Biochemist: The target is a universal stress protein, with this sequence: MSYQNILVPVDGSDISFSALKHAASIAKALGSKVTAISVVADDPFAAADFYYSPDMLKEYIKEAVKSAEEALEKAKKIAEEAGVQIETQVVRNAVSAETVTQTADSLKTDLIVMGSHGRKGFQKFFLGSFAQDVLGQTQIPVLIVKQ

The starting design is a 64-residue minibinder: SDLDDLSPRDREFVRFAARLLRFALRRGRSRFARNIIFRPFERLFRRYGRAGIRIIRRIRREFF

Where do they meet?

Structural biologist: The structures and binding effects here all come from computed models, not measurements. Binder helix 1 lays Phe16, Leu20 and Phe23 across a hydrophobic target patch including Phe45, Phe50, Tyr52 and Met56. After a short loop, helix 2 sets Phe32 among target Pro9, Val10, Asp11, Val95, His117 and Phe130. Further along, binder Arg43 and Arg47 pair with glutamates on a target helix.

Biochemist: What happens with Phe13→Ser, Phe16→Trp, Phe23→Asp and Phe32→Ile in the binder?

Structural biologist: They are predicted to impair binding severely, so the start remains the running best. No reliable pose emerges. Phe13 rested on target Met56, and Phe23 on target Phe45, Ala47, Ala48 and Phe50. Polar replacements probably suit these greasy surfaces poorly, though no single change is isolated.

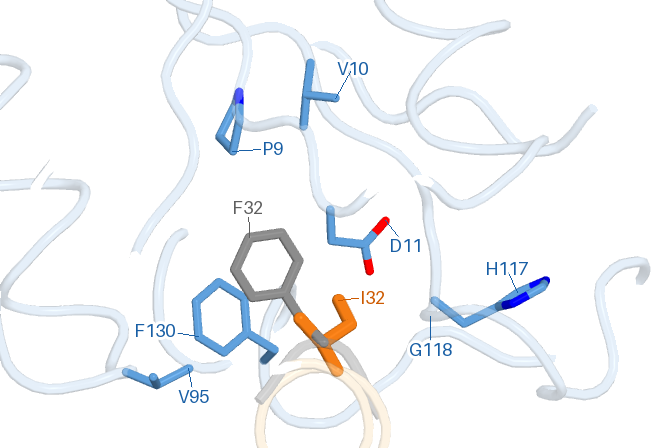
Phe32→Ile near target Pro9, Val95 and Phe130, with the old side chain gray, the new one orange and target residues blue. Throughout, dashed lines are the polar contacts of just the one model drawn; the text follows the consensus of the predictions, so the two can differ.

Biochemist: And Arg31→Phe, Phe32→Ile, Asn35→Arg and Pro40→Val, all in helix 2?

Structural biologist: This variant is also predicted to impair binding greatly. Asn35 hydrogen-bonded to target Asp11, which Phe32 touched too. A longer arginine and a branched isoleucine may disturb that fit, but their placement is uncertain.

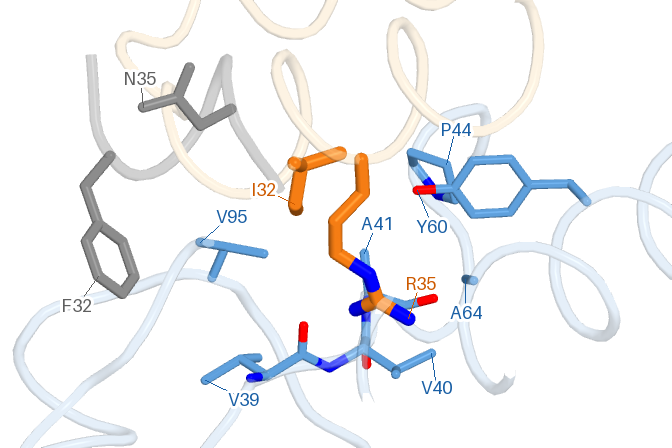
Phe32→Ile and Asn35→Arg overlaid on the earlier pose, with target Val39, Tyr60 and Val95.

Biochemist: What about Ala24→Tyr, Ser30→Arg, Ile37→Val and Pro40→Glu?

Structural biologist: Predicted binding is far weaker, with no dependable arrangement to inspect. Pro40 lay against target Tyr60, Glu63 and Ala64, so a glutamate there might be repelled by its acidic neighbour.

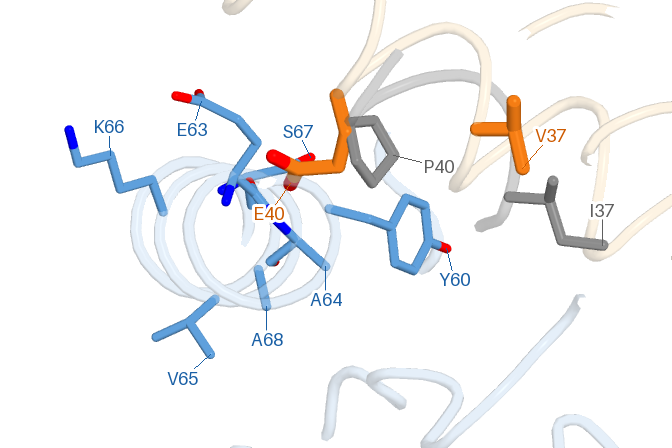
Pro40→Glu and Ile37→Val overlaid on the earlier pose, with target Tyr60, Glu63 and Ala64.

Biochemist: How do Phe13→Met, Phe23→Asn, Phe32→Asn and Arg47→Tyr fare?

Structural biologist: They are predicted to impair binding sharply. The binder cannot be placed with confidence, but it gives up aromatic rings on both helices and the charge that paired Arg47 with target Glu59 and Glu63. Any of those losses could matter.

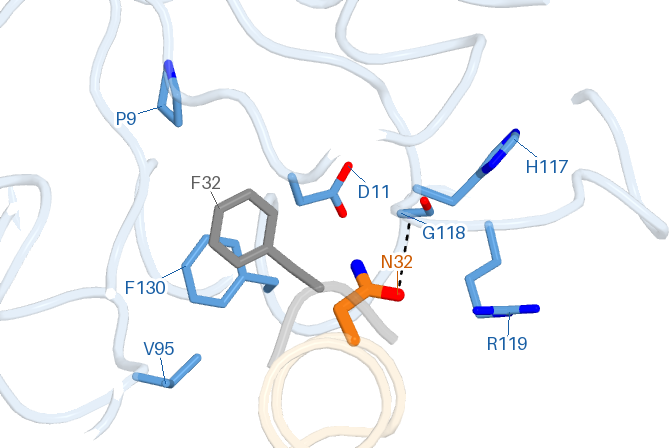
Phe32→Asn with target Pro9, Val95, His117 and Phe130.

Biochemist: What do Ala17→Gly, Ser30→Asn, Ile37→Val and Pro40→Gly do?

Structural biologist: They are predicted to improve binding, and all four are carried into the running best. Positions 17, 30 and 37 keep much the same contacts. Gly40 only grazes the target helix that proline pressed against, while binder Arg43 and Arg47 gain packing against target Glu63, and binder Leu44 against target Tyr60. Binder Phe23 loses target Phe45. Removing a mid-helix proline may let helix 2 settle better, although the credit belongs to the set.

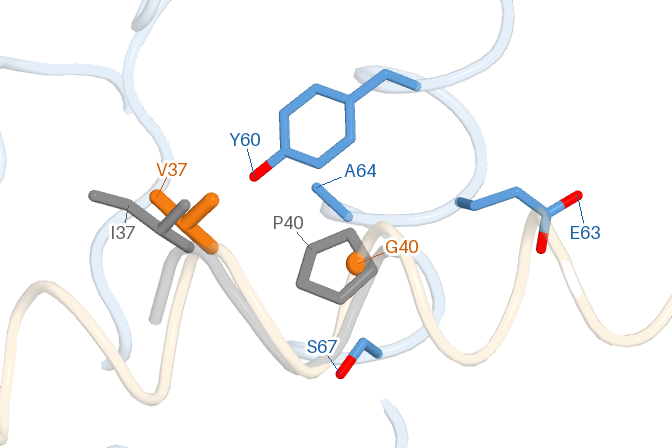
Pro40→Gly and Ile37→Val with target Tyr60, Glu63, Ala64 and Ser67.

Biochemist: On that background, what about Phe16→Trp, Arg19→Pro, Val37→Ala and Arg39→Glu?

Structural biologist: The combination is predicted to impair binding heavily and yields no trustworthy pose. Arg19 leaned on target Phe50, while Arg39 touched target Gly12 and hydrogen-bonded to target Ser67. Proline may distort helix 1, and glutamate brings negative charge toward an already acidic surface.

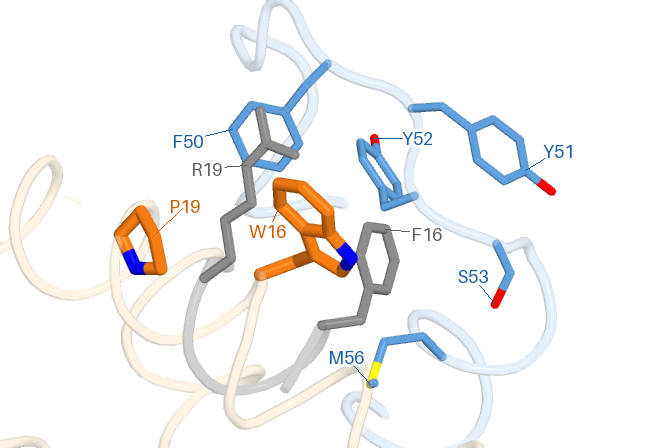
Phe16→Trp and Arg19→Pro overlaid on the earlier pose, with target Phe50, Tyr52 and Met56.

Biochemist: And Phe16→Glu with Arg50→Gly?

Structural biologist: That pair is predicted to impair binding severely. Phe16 touched target Met56, whereas Arg50, in binder helix 3, had no lasting partner on the target. Glycine might destabilize that helix, but with the pose unresolved, the contacts cannot say which replacement is responsible.

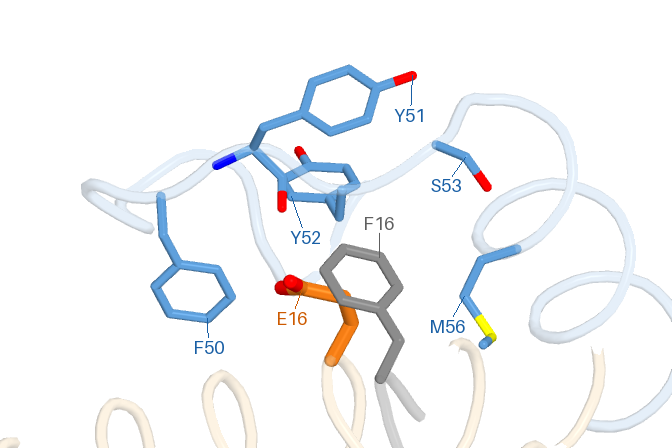
Phe16→Glu overlaid on the earlier pose, with target Tyr52, Ser53 and Met56.

Biochemist: What follows from Gly17→Tyr, Arg31→Gln, Ile36→Trp and Phe41→Leu?

Structural biologist: A large drop in predicted binding. Ile36 touched target Asp11 and Val95; tryptophan reaches further, hydrogen-bonding to target Ser38 and the Val10 backbone. However, binder Phe32 loses target Val10 and Val95, position 41 loses target Phe45, and binder Phe23 loses target Phe50. The big ring may gain its contacts by crowding a neighbour.

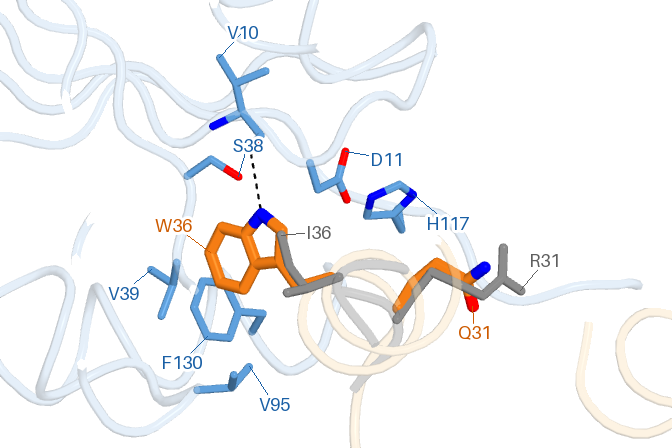
Ile36→Trp and Arg31→Gln with target Val10, Ser38, Val95 and His117.

Biochemist: How about Phe23→Val, Arg43→Tyr, Leu44→Ser and Arg47→Tyr?

Structural biologist: These are predicted to impair binding greatly, leaving the binder's position uncertain. The arginines formed salt bridges across target Glu59, Glu63 and Glu70, which neutral tyrosines cannot reproduce. Shrinking Phe23 and Leu44 probably costs packing too.

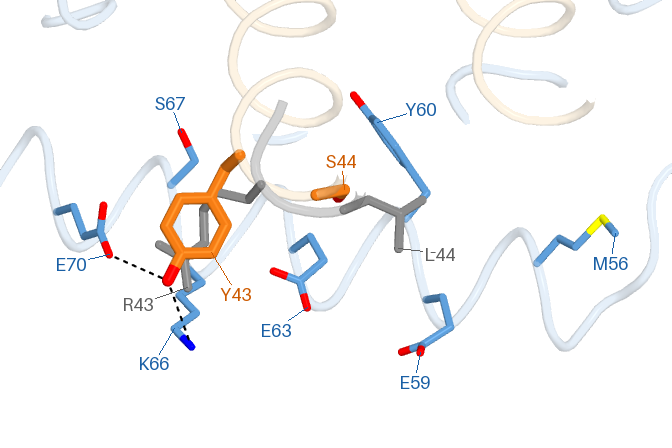
Arg43→Tyr and Leu44→Ser with target Tyr60, Glu63 and Glu70.

Biochemist: And Phe13→Val, Leu20→Lys, Asn30→Thr and Arg31→Lys?

Structural biologist: Binding is predicted to suffer badly. Leu20 sat among target Phe45, Phe50, Tyr52 and Met56; lysine keeps only Phe45 and Tyr52, and its charge probably suits that patch poorly. Val13 scarcely reaches target Met56. A new salt bridge from binder Arg29 to target Asp133 apparently fails to compensate.

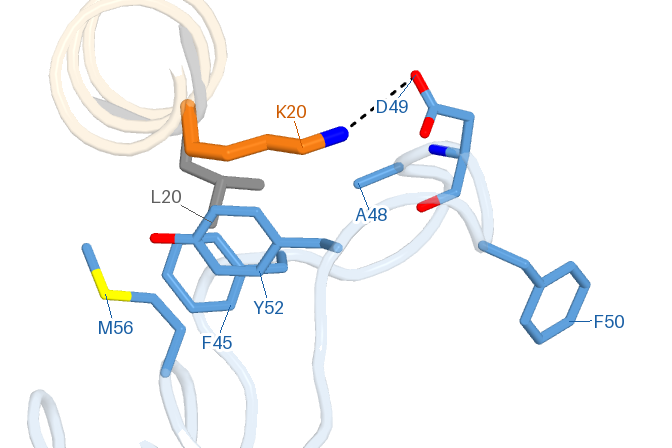
Leu20→Lys with target Phe45, Phe50, Tyr52 and Met56.

Biochemist: What about Phe16→Glu with Ala24→Leu?

Structural biologist: This pair is predicted to improve binding greatly, and both join the running best. Glu16 keeps the contact with target Met56, adds target Tyr52 and Ser53, and hydrogen-bonds to that serine's side chain and backbone. Leu24 offers target Phe45 a larger hydrophobic surface than alanine did, and binder Phe13 gains target Asp55. Since Glu16 fared poorly alongside Arg50→Gly, its accompanying replacement seems to matter, and neither change here can claim the gain alone.

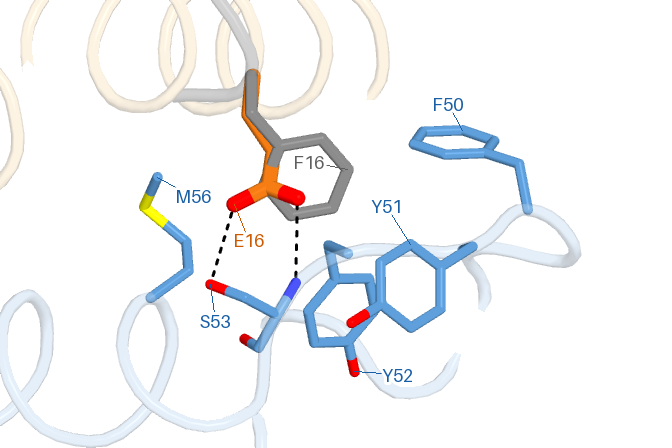
Phe16→Glu with target Tyr52, Ser53 and Met56.

Biochemist: From there, what do Phe13→Ile, Phe23→Glu, Asn30→Asp and Phe32→Leu do?

Structural biologist: They are predicted to impair binding sharply. Ile13 only brushes target Met56, Glu23 loses target Ala47 and Ala48, and Leu32 loses target Pro9, Val10 and Val95. Asp30 also sits near the like-charged target Asp133. New polar contacts elsewhere seem a poor exchange for the aromatic packing.

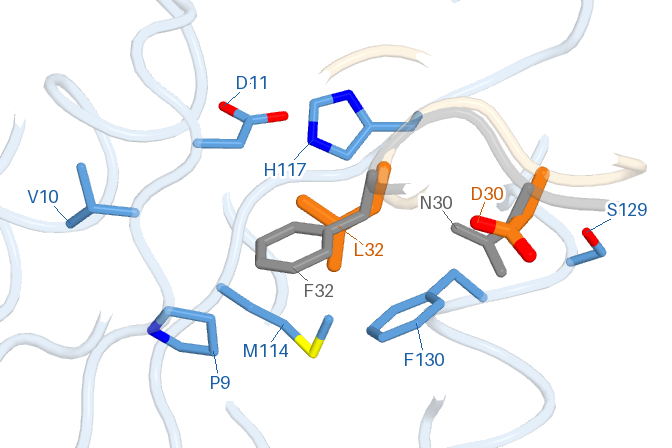
Phe32→Leu and Asn30→Asp with target Pro9, Asp11, His117 and Phe130.

Biochemist: And Ile36→Leu, Arg39→Asn, Phe41→His and Leu44→Arg?

Structural biologist: Modelled binding falls steeply, and no convincing complex results. Phe41 spanned target Phe45 and Tyr60, and Leu44 lay against target Glu59, Tyr60 and Glu63. More polar side chains may cover those aromatic rings less well, even with acids nearby for the arginine.

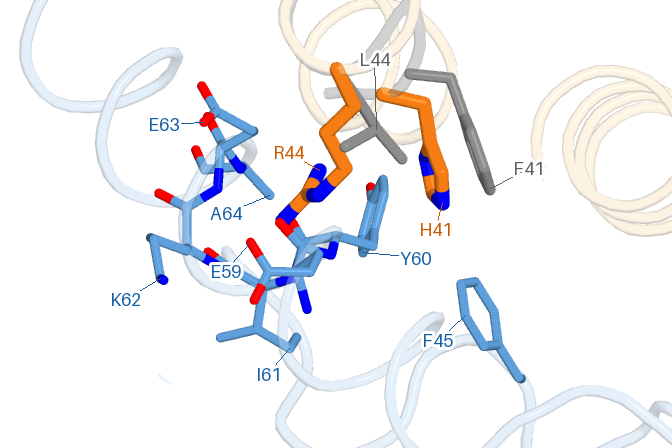
Leu44→Arg and Phe41→His overlaid on the earlier pose, with target Phe45, Tyr60 and Glu63.

Biochemist: How does Leu24→Arg with Ala33→Pro compare?

Structural biologist: It is predicted to impair binding, though less drastically. Arg24 still touches target Phe45, and Pro33 keeps target Val95 while adding Phe130. Some hydrogen bonds appear, but those from binder Arg29 to target Ser129 and binder Arg39 to target Ser67 vanish. Proline may be nudging the loop and helix 2 out of position.

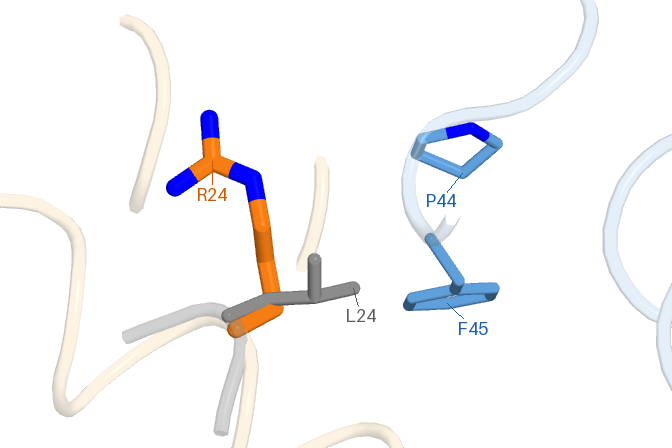
Leu24→Arg with target Pro44 and Phe45.

Biochemist: And Leu24→Met with Ala33→Ile, at the same positions?

Structural biologist: These are predicted to impair binding severely. The binder shifts, position 24 leaves target Phe45, position 33 leaves target Val95, and binder Glu16 loses a hydrogen bond to target Ser53. Both larger replacements of Ala33 accompany losses, suggesting limited room, but Leu24 changes each time too.

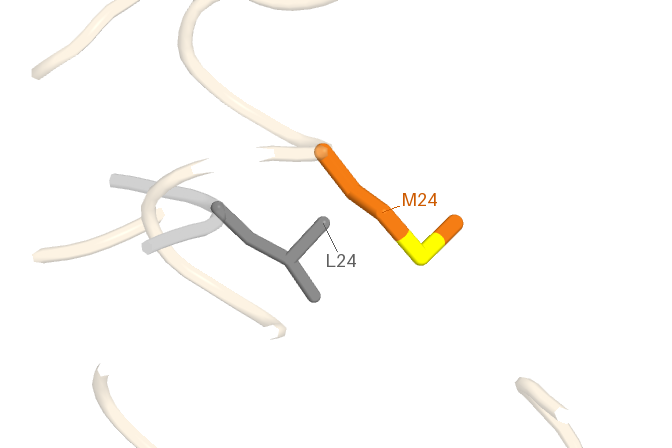
Leu24→Met with the old binder overlaid on the new pose and no target residue near enough to draw.

Biochemist: What about Leu20→Phe, Asn30→Asp, Ala33→Glu and Asn35→Arg?

Structural biologist: Binding is expected to be much weaker. Phe20 keeps leucine's partners, so its contacts explain little. Glu33 only skims target Val95, Arg35 lacks asparagine's hydrogen bond to target Asp11, and binder Phe32 loses target Val10. The trouble may lie at the start of helix 2.

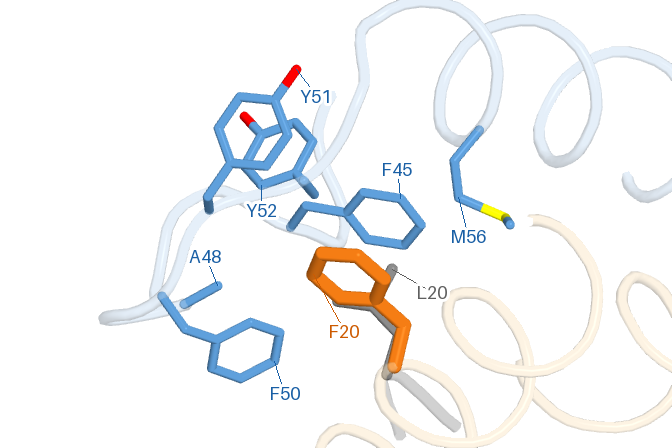
Leu20→Phe with target Phe45, Phe50, Tyr52 and Met56.

Biochemist: And Leu20→Phe with Phe32→Ala, Leu44→Gln and Arg47→Lys?

Structural biologist: That variant is predicted to impair binding greatly, and it sits differently on the target. Ala32 and Lys47 make no persistent contact, Gln44 moves to target Asp49 and Phe50, and Phe20 trades target Phe50 and Met56 for Leu57 and Tyr60. Removing the Phe32 ring plausibly releases an anchor.

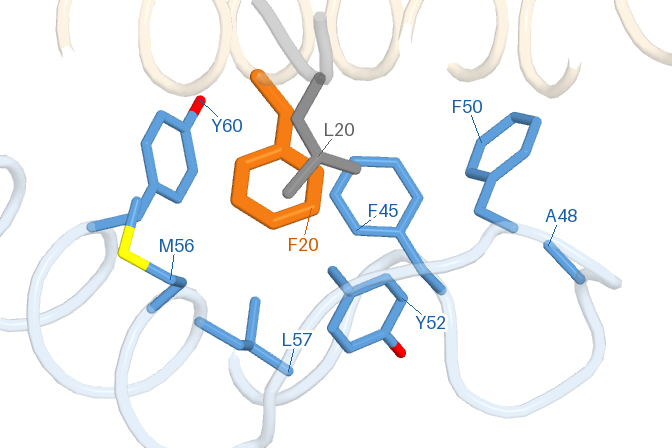
Leu20→Phe with target Phe45, Tyr52, Leu57 and Tyr60.

Biochemist: What comes of Phe13→Ile, Phe23→Glu, Asn30→Asp and Asn35→Phe?

Structural biologist: A large predicted loss of binding, without a settled pose. Glutamate puts charge where Phe23 covered target Ala47, Ala48 and Phe50, and a phenylalanine side chain cannot supply Asn35's hydrogen bond to target Asp11. Both could contribute.

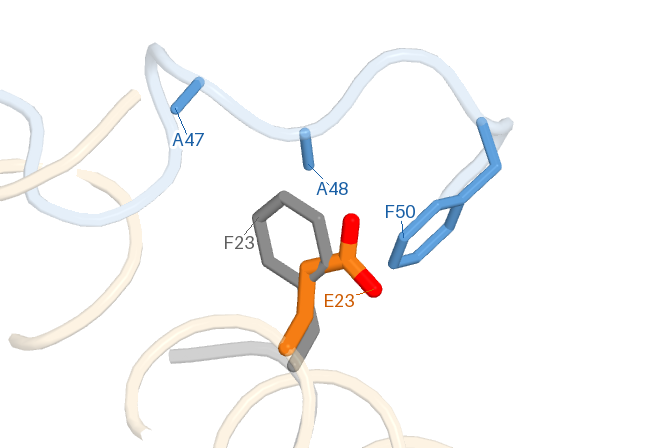
Phe23→Glu overlaid on the earlier pose, with target Ala47, Ala48 and Phe50.

Biochemist: And Asn35→His, Val37→Ile, Gly40→His and Arg47→Lys?

Structural biologist: They are predicted to impair binding heavily, and the new contacts are uncertain. His40 may crowd the target helix around Glu63 and Ala64. Lysine keeps Arg47's charge, but perhaps not its reach to target Glu59 and Glu63.

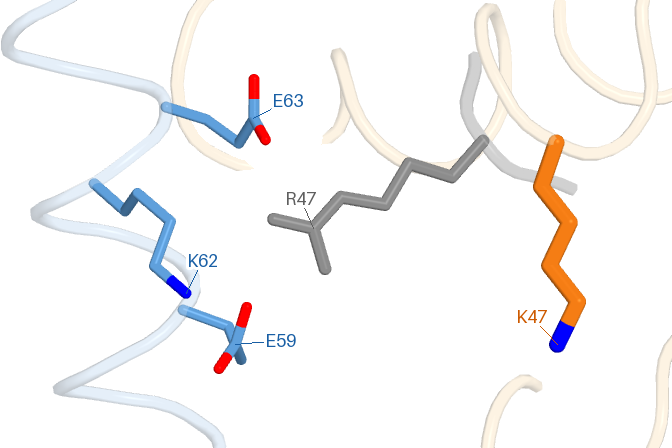
Arg47→Lys overlaid on the earlier pose, with target Glu59, Lys62 and Glu63.

Biochemist: Which design comes out best overall?

Structural biologist: The one carrying Ala17→Gly, Ser30→Asn, Ile37→Val and Pro40→Gly, plus Phe16→Glu and Ala24→Leu. It is predicted to bind far better than the start, with a confidently modelled interface. Its sequence is: SDLDDLSPRDREFVREGARLLRFLLRRGRNRFARNIVFRGFERLFRRYGRAGIRIIRRIRREFF

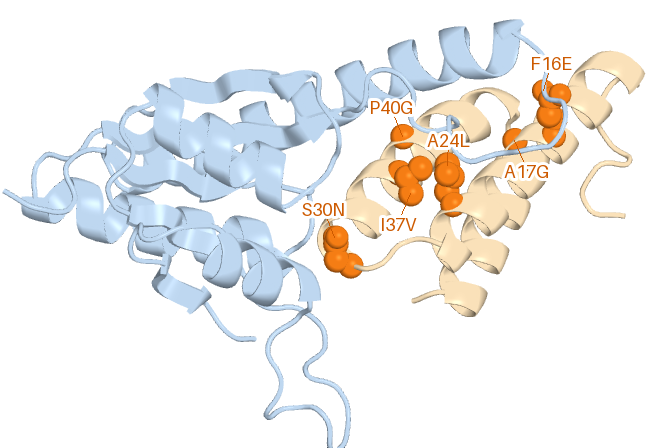
The whole final complex, with the target pale blue, the binder pale orange and side chains that differ from the start as orange spheres.

Biochemist: So what does this target want from a binder?

Structural biologist: On helix 1, the predictions favor hydrophobic Phe13, Leu20, Phe23 and Leu24 over the target patch from Phe45 to Met56, with binder Glu16 hydrogen-bonding to target Ser53. Early in helix 2, they favor aromatic Phe32 against target Pro9, Val10, Val95 and Phe130, supported by the binder's small Ala33, aliphatic Ile36, and Asn35 bonded to target Asp11. Further along, they favor a tiny residue at 40, hydrophobic Phe41 and Leu44 against target Tyr60, and arginines at 43 and 47 facing target Glu59, Glu63 and Glu70.

They disfavor shrinking the binder's phenylalanines at 13, 23 and 32, placing charge at 20 or 23, adding bulk at 33, 36 or 40, and giving up those arginines. Because replacements always came in groups, each of these preferences is an inference from combinations.